Engineer: The surface covered here is a largely positively charged patch on an RNA-binding protein from a Lachnospiraceae bacterium: one arginine-rich helix, with strand edges and loops beside it. The binder is an antibody Fv, made of a VH and a VL.
Target sequence: MKGEFAGSVSGHDKGRIYVIIEEHEDSVMLCDGKHRTLDRLKKKNRKHVQIVKRHIFNEVIIEKLSGGEEVTDEEIKRAIRLYCRERGNDSILKGDRTGSN
Starting design, VH and VL: VH: QVQLVQSGAEVKKPGASVKVSCKASGYDLLDDVMNWVRQAPGQGLEWMGWIAALYDIANYAQKVQGRVTMTADTSTSTAYMDLRSLRSDDTAVYYCARLNFYFDEDDDDDMDVWGQGTTVTVSS VL: DIVMTQTPLSLSVTPGQPASISCKSSQSLEDFVFQMRLYWYLQKPGQPPQLLIYEASNRYSGVPDRFSGSGSGTDFTLKISRVEAEDVGIYYCMQAVQRPLTFGQGTKVEIK

Predicted starting complex, target first:
């Protein structure tokens, strides 16, 4: 849950993609590395986001957040940008790596 | 200012290979995906694939799968598209492009940028 | 693959008159956050394509307001309220909701 991508489905920021920094029972604390930086998280109700469960472009962020390592706004911005280029297709993970075969 | 500058025109025979370069300036190749799009003479645009240099991941269009390799050299800020086993219907202008589909009006880094194109002619 | 169908494929326009281009997709272009992943490009003679409209209806930076996009789901339209000489070229719609990215056939716009 921490480090997963979340898309806003309501409000003035509908369609915007974030990374989940903190998870609470009814809400999530969000960062996109530009409008909502790590020092100015956005709170949204869980009902108002769609969560992307697994993606290669946020694996490092998930690992850092679970391990207590610092993440930067630049890392979050980059992860969101790369995810947005992929267009929501989860099948692109390990099978398409140029050096993995 | 973001720029993509491609290598010069190539003339090749059927069965040969071509490697087109795309030098990026004004941003870090690790920060985005590089797409490749081609256009045969008098025809429309055809997406060939993309590479995410940060993760060394590429995705290729089915029509060129098995004949194309996309790579990036971050030390020279250059992306490459290598197309093998050339056929006459591979004659086209080849573009590299930074296709940004998430535009944030408050973010000057969100740009759609294309290279100038590289003409590849495959003839006997 | 998502098939993108443009009509008309060719359009001759008197300067100052409006133009309208249709783009239809074989399936919905709505993404998981309800945004339309439909984009319009202009390729002027001898140039690479340039983005005009993103997410069906938003003008890209520097694009004149005589260009407007509309539509949702599978049906989209690009309108030019008054065609100028600099608008000559081939217009493409493109979807970015899934791979492979696919383009329409193109609509050639000429001045008459």
């Amino acid at each position: 849950m921490k480090g997963e991508f979340a898309g806003s489905v309501s409000g003035h920021d509908k369609g915007r993609i974030y990374v989940i920094i903190e998870e609470h029972e009814d809400s999530v604390m969000l960062c996109d590395g530009k409008h909502r930086t790590l020092d100015r998280l956005k709170k949204k109700n869980r009902k108002h986001v769609q969560i992307v469960k697994r993606h290669i472009f946020n694996e490092v962020i998930i690992e850092k957040l679970s391990g207590g390592e610092e993440v930067t706004d630049e890392e979050i911005k980059r992860a969101i940008r790369l995810y947005c280029r992929e267009r929501g297709n989860d099948s692109i993970l390990k099978g398409d790596r140029t050096g993995s075969n | 200012q973001v720029q993509l500058v491609q290598s010069g025109a190539e003339v090749k025979k059927p069965g040969a290979s071509v490697k087109v370069s795309c030098k990026a300036s004004g941003y870090d190749l690790l920060d985005d995906v590089m797409n490749w799009v081609r256009q045969a003479p008098g025809q429309g645009l055809e997406w060939m694939g993309w590479i995410a240099a940060l993760y060394d991941i590429a995705n290729y269009a089915q029509k060129v799968q098995g004949r194309v390799t996309m790579t990036a050299d971050t030390s020279t800020s250059t992306a490459y598209m290598d197309l093998r086993s050339l056929r006459s219907d591979d004659t086209a202008v080849y573009y590299c492009a930074r296709l940004n589909f998430y535009f944030d009006e408050d973010d000057d880094d969100d740009m759609d940028v294309w290279g100038q194109g590289t003409t590849v002619t495959v003839s006997s | 693959d998502i098939v993108m169908t443009q009509t008309p494929l060719s359009l001759s326009v008197t300067p100052g008159q409006p133009a309208s281009i249709s783009c239809k997709s074989s399936q919905s272009l709505e993404d998981f956050v309800f945004q339309m992943r439909l984009y319009w490009y202009l390729q002027k003679p001898g140039q690479p394509p340039q983005l005009l409209i993103y997410e069906a209806s938003n003008r890209y930076s520097g694009v004149p307001d005589r260009f407007s996009g509309s539509g949702s789901g599978t049906d989209f339209t690009l309108k030019i309220s008054r065609v100028e000489a600099e608008d000559v070229g081939i217009y493409y719609c493109m979807q970015a909701v899934q791979r492979p990215l696919t383009f329409g056939q193109g609509t050639k716009v000429e001045i008459k």
What holds the two together at the start?

Analyst: Numbering runs sequentially along each chain. VH CDR-H1 and CDR-H3 bring acids to the target: D31 pairs with R78, D32 with R85, and D104 with K34. CDR-H2 lays Y55 on F57 and L82. On the VL, F32 in CDR-L1 packs against G7, I17, Q50 and V52, while R99 in CDR-L3 packs on N89 and I92. No laboratory data enter this discussion: the structures and the effects on binding are all computed. Each trial modifies the running best, and its substitutions are kept only if it ranks higher.

Engineer: Trial 1 is VH D106V + VL A96Y. What do the old residues do?

Analyst: VH D106, in CDR-H3, hydrogen-bonds to H35 and packs on it. VL A96, in CDR-L3, only grazes R87. Predicted affinity stays about level, so the running best is unchanged. V106 still packs on H35 but loses the hydrogen bond, while the Y96 side chain packs on R85 and E86 and hydrogen-bonds to their backbone. VL R99 also gains a salt bridge with E86. The polar loss and the new contacts may roughly cancel.

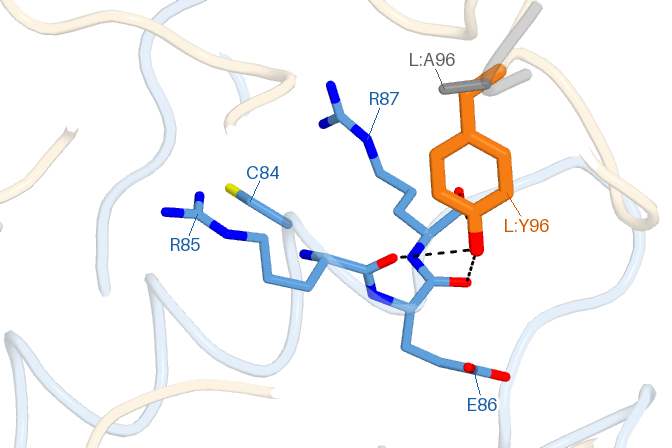
VL A96Y beside target residues C84, R85, E86 and R87, with the old side chain in gray, the new one in orange and the target's residues in blue. In every panel, a dashed line is a polar contact in that particular model; the text goes by what most predictions agree on, which may be fewer bonds.

Engineer: Trial 2 is VH L99S + VL Q35E. Where do these sit?

Analyst: VH L99, in CDR-H3, makes only slight contact with R85. VL Q35, in CDR-L1, packs on G15, and its side chain hydrogen-bonds to the backbone of K14. Computed binding goes down sharply, and the model finds no dependable placement for the variant, so its new contacts can't be read. Swapping a greasy leucine for a small polar serine may hurt, but the pair can't be separated.

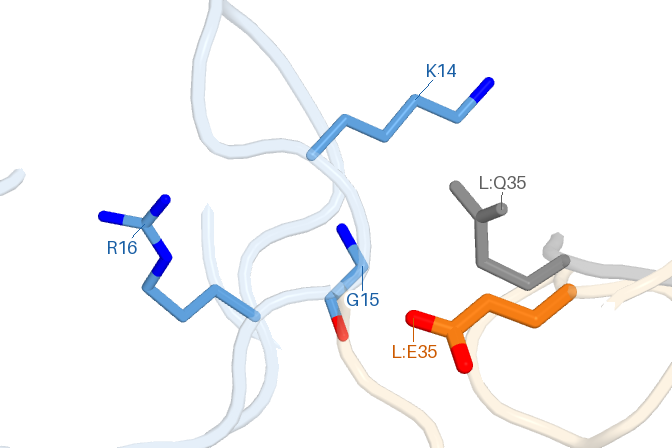
VL Q35E laid onto the earlier design's pose, near target residues K14, G15 and R16.

Engineer: Trial 3 takes the same starting design to VH L30I + VH D32G + VL F32S. What is being replaced?

Analyst: Two CDR-H1 residues and one in CDR-L1. VH L30 lightly touches R78 and L82; VH D32 packs on R81 and R85 and forms a salt bridge with R85; VL F32 fills the contact with G7, I17, Q50 and V52. The trio is predicted to destabilize the complex severely, again without a trustworthy arrangement. Glycine has no charge to offer R85, and serine has no ring for the pocket around I17, so either loss could contribute.

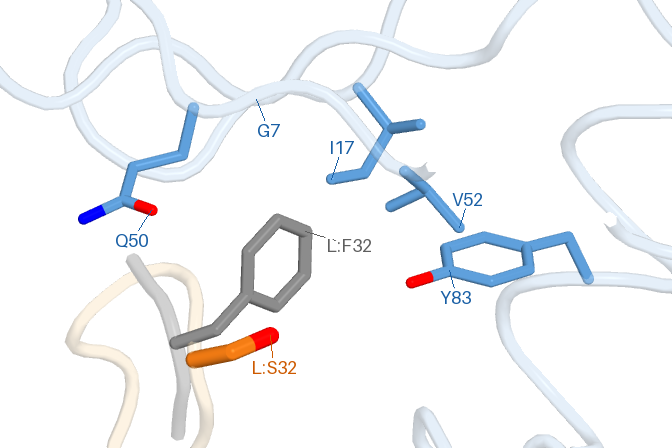
VL F32S laid onto the earlier design's pose, near target residues G7, I17, Q50, V52 and Y83.

Engineer: Trial 4 looks milder: VH L99V + VL V33I.

Analyst: Both swaps keep a nonpolar side chain. VH L99 is the residue that just reaches R85, and VL V33, in CDR-L1, packs on G7 and G15. Even so, the variant ranks far lower, and its binding position is uncertain. The known contacts don't explain so large a predicted loss from such modest changes.

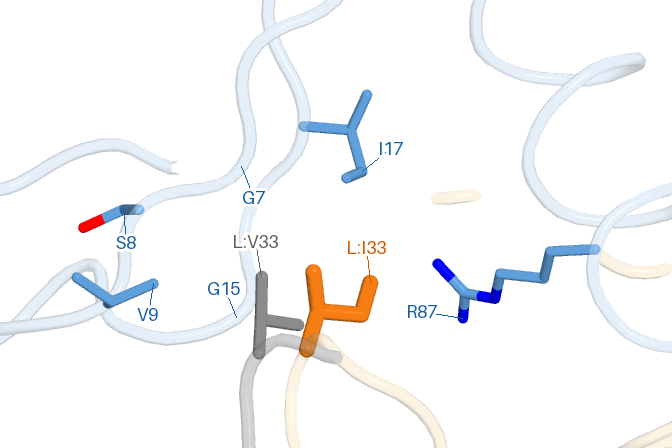
VL V33I near target residues G7, S8, V9, G15, I17 and R87.

Engineer: So the starting design still stands. Trial 5 is VH D31E + VL Q35R.

Analyst: VH D31 holds a salt bridge with R78, and the VL Q35 side chain hydrogen-bonds to the backbone of K14 while packing on G15. This time there is a plain predicted gain, and both substitutions are carried forward. E31 now pairs with both R78 and R81, and its backbone hydrogen-bonds to R81. The R35 side chain hydrogen-bonds to the backbone of G15. Glutamate is longer than aspartate, which plausibly helps it reach a second arginine, though R35 may share the credit.

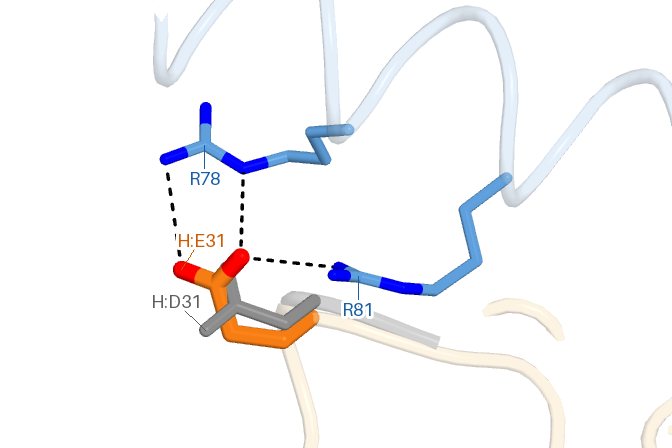
VH D31E beside target residues R78 and R81.

Engineer: With E31 and R35 in place, trial 6 is VH Y55S + VL R99K.

Analyst: The side chain of VH Y55, in CDR-H2, hydrogen-bonds to the backbone of F57, and its ring packs on F57 and L82. VL R99 now forms a salt bridge with E86. Predicted affinity decreases greatly, and no reliable interface emerges. Lysine keeps the positive charge, whereas serine gives up the aromatic ring, so Y55S is the more natural suspect, not a proven one.

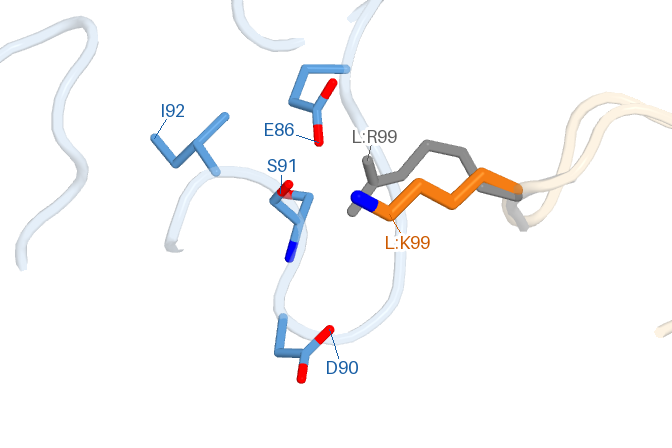
VL R99K laid onto the earlier design's pose, near target residues E86, D90, S91 and I92.

Engineer: Trial 7 stays on the VH: Y55E + Y102R + D110E.

Analyst: Y55 has the F57 and L82 contacts just described. Y102, in CDR-H3, packs on R16, I17 and C84, and its side chain hydrogen-bonds to the backbone of I17. D110, in the same loop, scarcely meets K34. The triple ranks far below the running best, with its docking unresolved. Two aromatic rings are lost, and R102 would bring positive charge toward R16, which is a likely but unisolated problem.

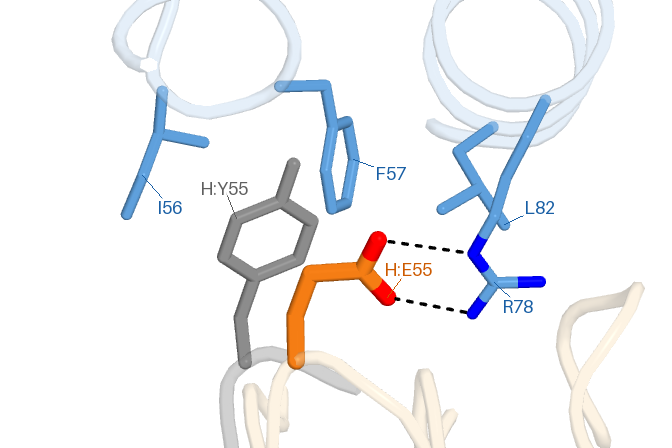
VH Y55E near target residues I56, F57, R78 and L82.

Engineer: Trial 8 is VH E31D + VH Y55E + VL R99Y.

Analyst: VH E31 is the acid pairing with R78 and R81, Y55 is the ring on F57 and L82, and VL R99 is E86's salt-bridge partner. Together the changes bring a large predicted loss, and the model can't place the complex with confidence. Tyrosine has no positive charge for E86, and glutamate no ring for F57; either may matter.

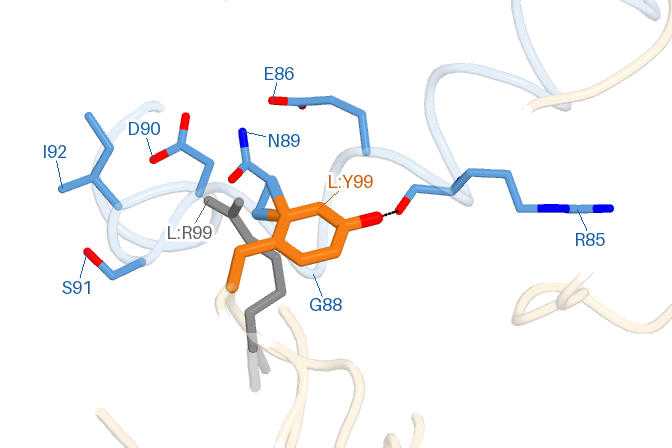
VL R99Y near target residues R85, E86, G88, N89, D90, S91 and I92.

Engineer: Trial 9 is VH E31D + VH Y102D + VL F34A.

Analyst: E31 and Y102 hold the contacts already given, and VL F34, in CDR-L1, packs on V9 and K14. Computed binding falls steeply, and once more the new interface is too uncertain to interpret. Aspartate and alanine both remove an aromatic surface, a probable cost that can't be divided between them.

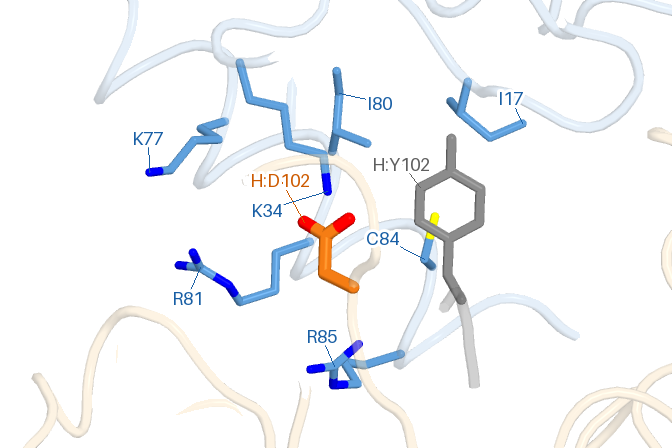
VH Y102D laid onto the earlier design's pose, near target residues I17, K34, K77, I80, R81, C84 and R85.

Engineer: Trial 10 is VH M111V + VL R37Q. Do these touch much?

Analyst: Very little. VH M111, late in CDR-H3, has no lasting contact with the target, and VL R37, in CDR-L1, skims C84 and R87. Yet the pair is predicted to stabilize the complex by a large margin, and it becomes the running best. V111 still makes no steady contact, and Q37 just brushes R87. The binder settles differently, and VH D109 gains a salt bridge with R81. Removing a positive charge near R87 may ease repulsion, but the direct contacts don't account for the size of the gain.

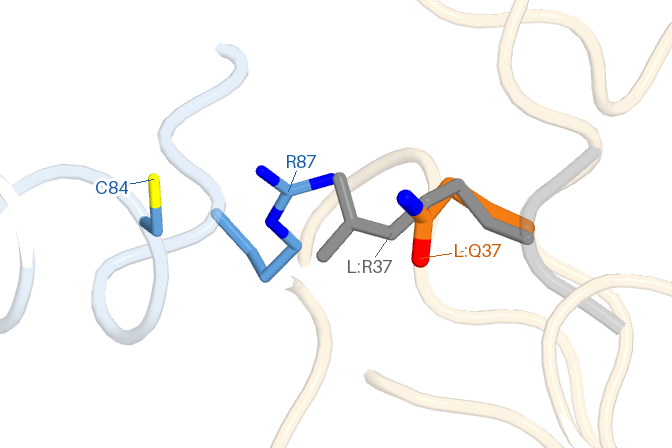
VL R37Q near target residues C84 and R87.

Engineer: From that design, trial 11 is VH D32T + VH D104N.

Analyst: D32 packs on R81 and R85 and forms a salt bridge with R85. D104, in CDR-H3, forms one with K34, hydrogen-bonds to H35 and packs on both. The variant ranks lower, a plain drop rather than a collapse. T32 keeps a hydrogen bond to R85, while N104 only nears R16. Both substitutions remove a negative charge that had faced a positive residue, which probably explains at least part of the loss.

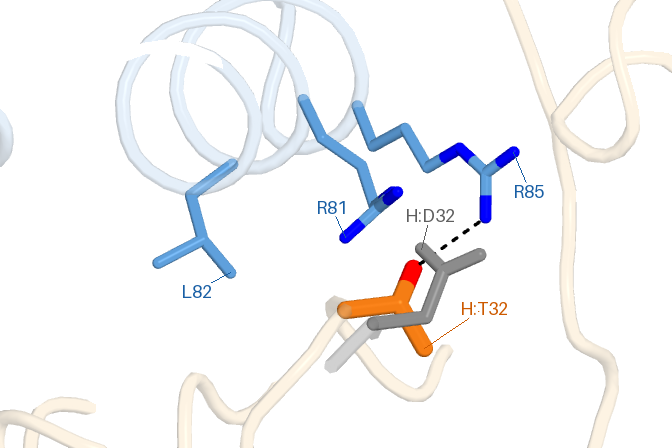
VH D32T beside target residues R81, L82 and R85.

Engineer: Trial 12 is VH L30R + VH V33L + VL V33I. That last one appeared in trial 4.

Analyst: It did, beside VH L99V. Here, VH L30 lightly touches R78, VH V33 in CDR-H1 packs on R85, and VL V33 packs on G7 and G15. Predicted affinity increases, plainly but not hugely, and all three are carried forward. VH L33 now packs on L82, R85 and E86; VL I33 adds I17; R30 still has only a faint contact with R78. The larger nonpolar side chains probably cover more of the target, though the credit remains shared.

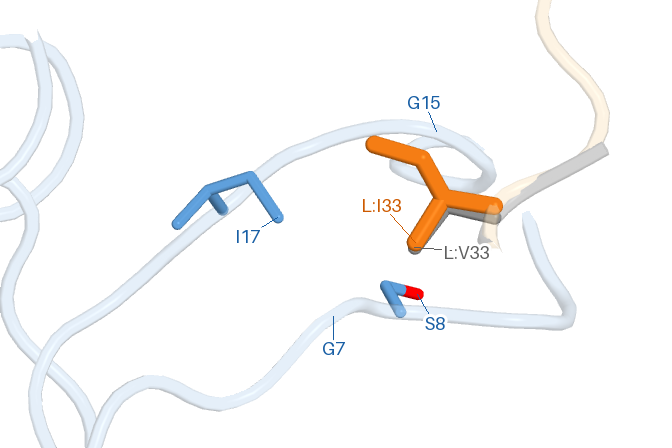
VL V33I beside target residues G7, S8, G15 and I17.

Engineer: Trial 13 trades ring for ring: VH Y102W + VL F32Y.

Analyst: Y102 has its R16, I17 and C84 contacts plus the hydrogen bond to the I17 backbone. VL F32 packs on I17, Q50, V52, Y83 and I92, and its backbone hydrogen-bonds to Q50. Computed binding goes down markedly, although the pose is readable. W102 keeps only C84. Y32 holds Q50 and V52 and hydrogen-bonds to Y83, but loses I17 and I92. Being aromatic seems not to be enough; size and polarity probably count too.

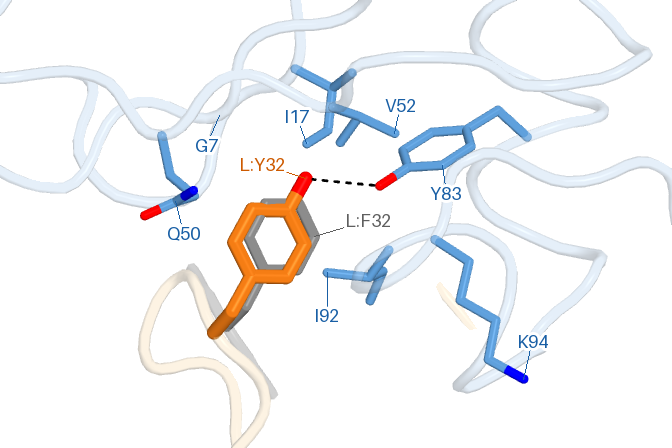
VL F32Y near target residues G7, I17, Q50, V52, Y83, I92 and K94.

Engineer: Trial 14 is VH E31D + VH L99F + VH Y102S.

Analyst: E31 pairs with R78 and R81, L99 just reaches R85, and Y102 keeps its usual contacts. The set ranks much lower. D31 retains R78 but loses the salt bridge with R81, S102 barely meets R85, and N100 lets go of R85. F99 gains a backbone hydrogen bond to R85. The shorter acid and the missing ring both fit the predicted loss.

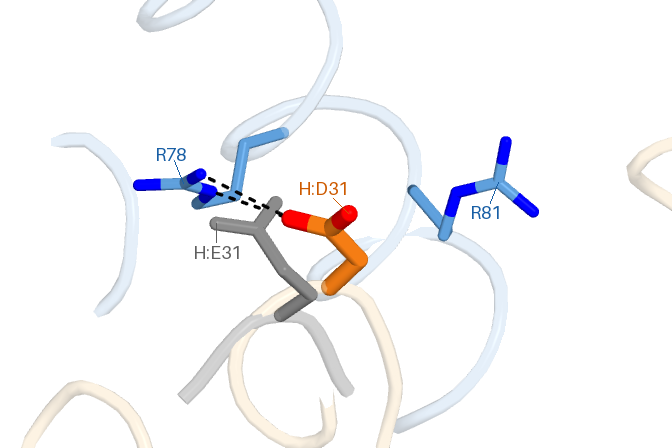
VH E31D beside target residues R78 and R81.

Engineer: Trial 15 is VH L33T + VH Y102I + VL F32M.

Analyst: VH L33 packs on L82, R85 and E86, while Y102 and VL F32 hold the contacts described in trial 13. The combination is predicted to destabilize the complex strongly. T33 keeps only R85, I102 packs on C84 and R87, and M32 retains just Q50. Nonpolar character alone apparently doesn't replace the two rings, though T33 may add to the damage.

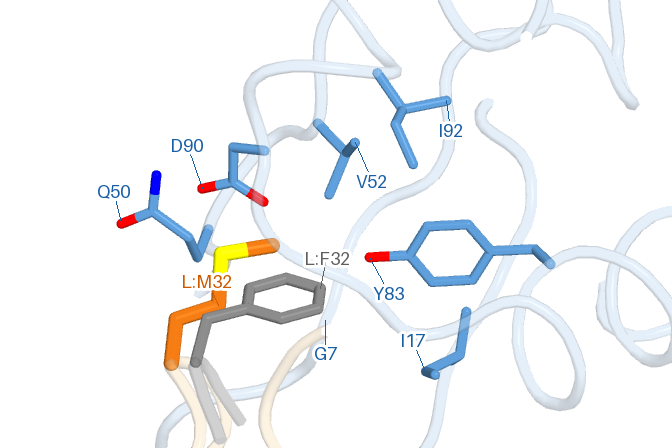
VL F32M near target residues G7, I17, Q50, V52, Y83, D90 and I92.

Engineer: Trial 16 is VH Y55W + VH Y102L + VL A96W.

Analyst: In the running best, Y55 packs on F57, Y102 is as before, and the backbone of VL A96 hydrogen-bonds to R87. There is a severe predicted loss. W55 actually gains V60 and L82, and W96 packs on R85 and E86, but L102 has no steady contact. The binder also shifts, and E31 loses its salt bridges with R78 and R81. Added aromatic bulk probably can't offset those losses.

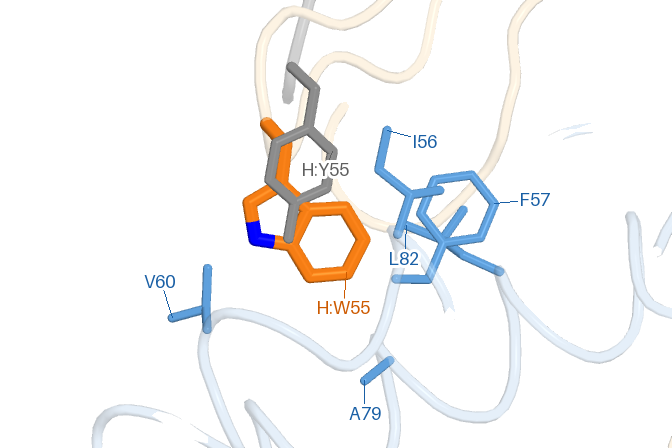
VH Y55W near target residues I56, F57, V60, A79 and L82.

Engineer: That completes the trials. Which design stands?

Analyst: The one from trial 12, predicted to bind far better than the start. It carries VH L30R, D31E, V33L and M111V, with VL V33I, Q35R and R37Q.
Final design, VH and VL: VH: QVQLVQSGAEVKKPGASVKVSCKASGYDLREDLMNWVRQAPGQGLEWMGWIAALYDIANYAQKVQGRVTMTADTSTSTAYMDLRSLRSDDTAVYYCARLNFYFDEDDDDDVDVWGQGTTVTVSS VL: DIVMTQTPLSLSVTPGQPASISCKSSQSLEDFIFRMQLYWYLQKPGQPPQLLIYEASNRYSGVPDRFSGSGSGTDFTLKISRVEAEDVGIYYCMQAVQRPLTFGQGTKVEIK

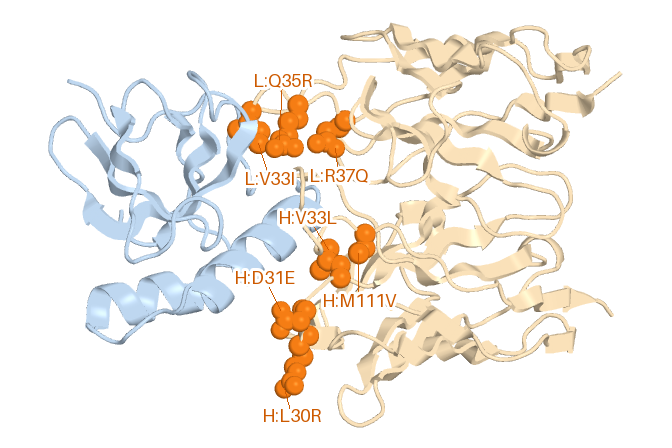
The whole final complex, with the target in pale blue, the binder in pale orange and the side chains that differ from the start as orange spheres.

Engineer: What does this target want from a binder?

Analyst: The predictions favor acids facing the helix arginines: VH E31 for R78 and R81, and D32 and D109 for R81 and R85. E31D appears only in sets that fall far, so the longer acid looks preferable, though not proven alone. D104 suits K34 and H35.

VH Y102 is the most consistent signal. Arginine, aspartate, tryptophan, serine, isoleucine and leucine all accompany large predicted losses, always with other substitutions. Keep tyrosine there, and at VH Y55, where serine, glutamate and tryptophan fare no better. VL F32 likewise favors phenylalanine over serine, tyrosine or methionine. VH L99 is worth leaving alone, though its slight contact doesn't explain why.

Nonpolar bulk seems welcome at VH L33 and VL I33, although the latter also appears in a failed pair. VL R99 suits E86, and VL R35 is favored over glutamate in the sets tried. Avoid giving up acids beside the arginines, or trimming the key rings. Be wary of extra positive charge there too, while remembering that R30 arrives in a set that ranks higher. Since every trial combines substitutions, single changes would be the clearest next test.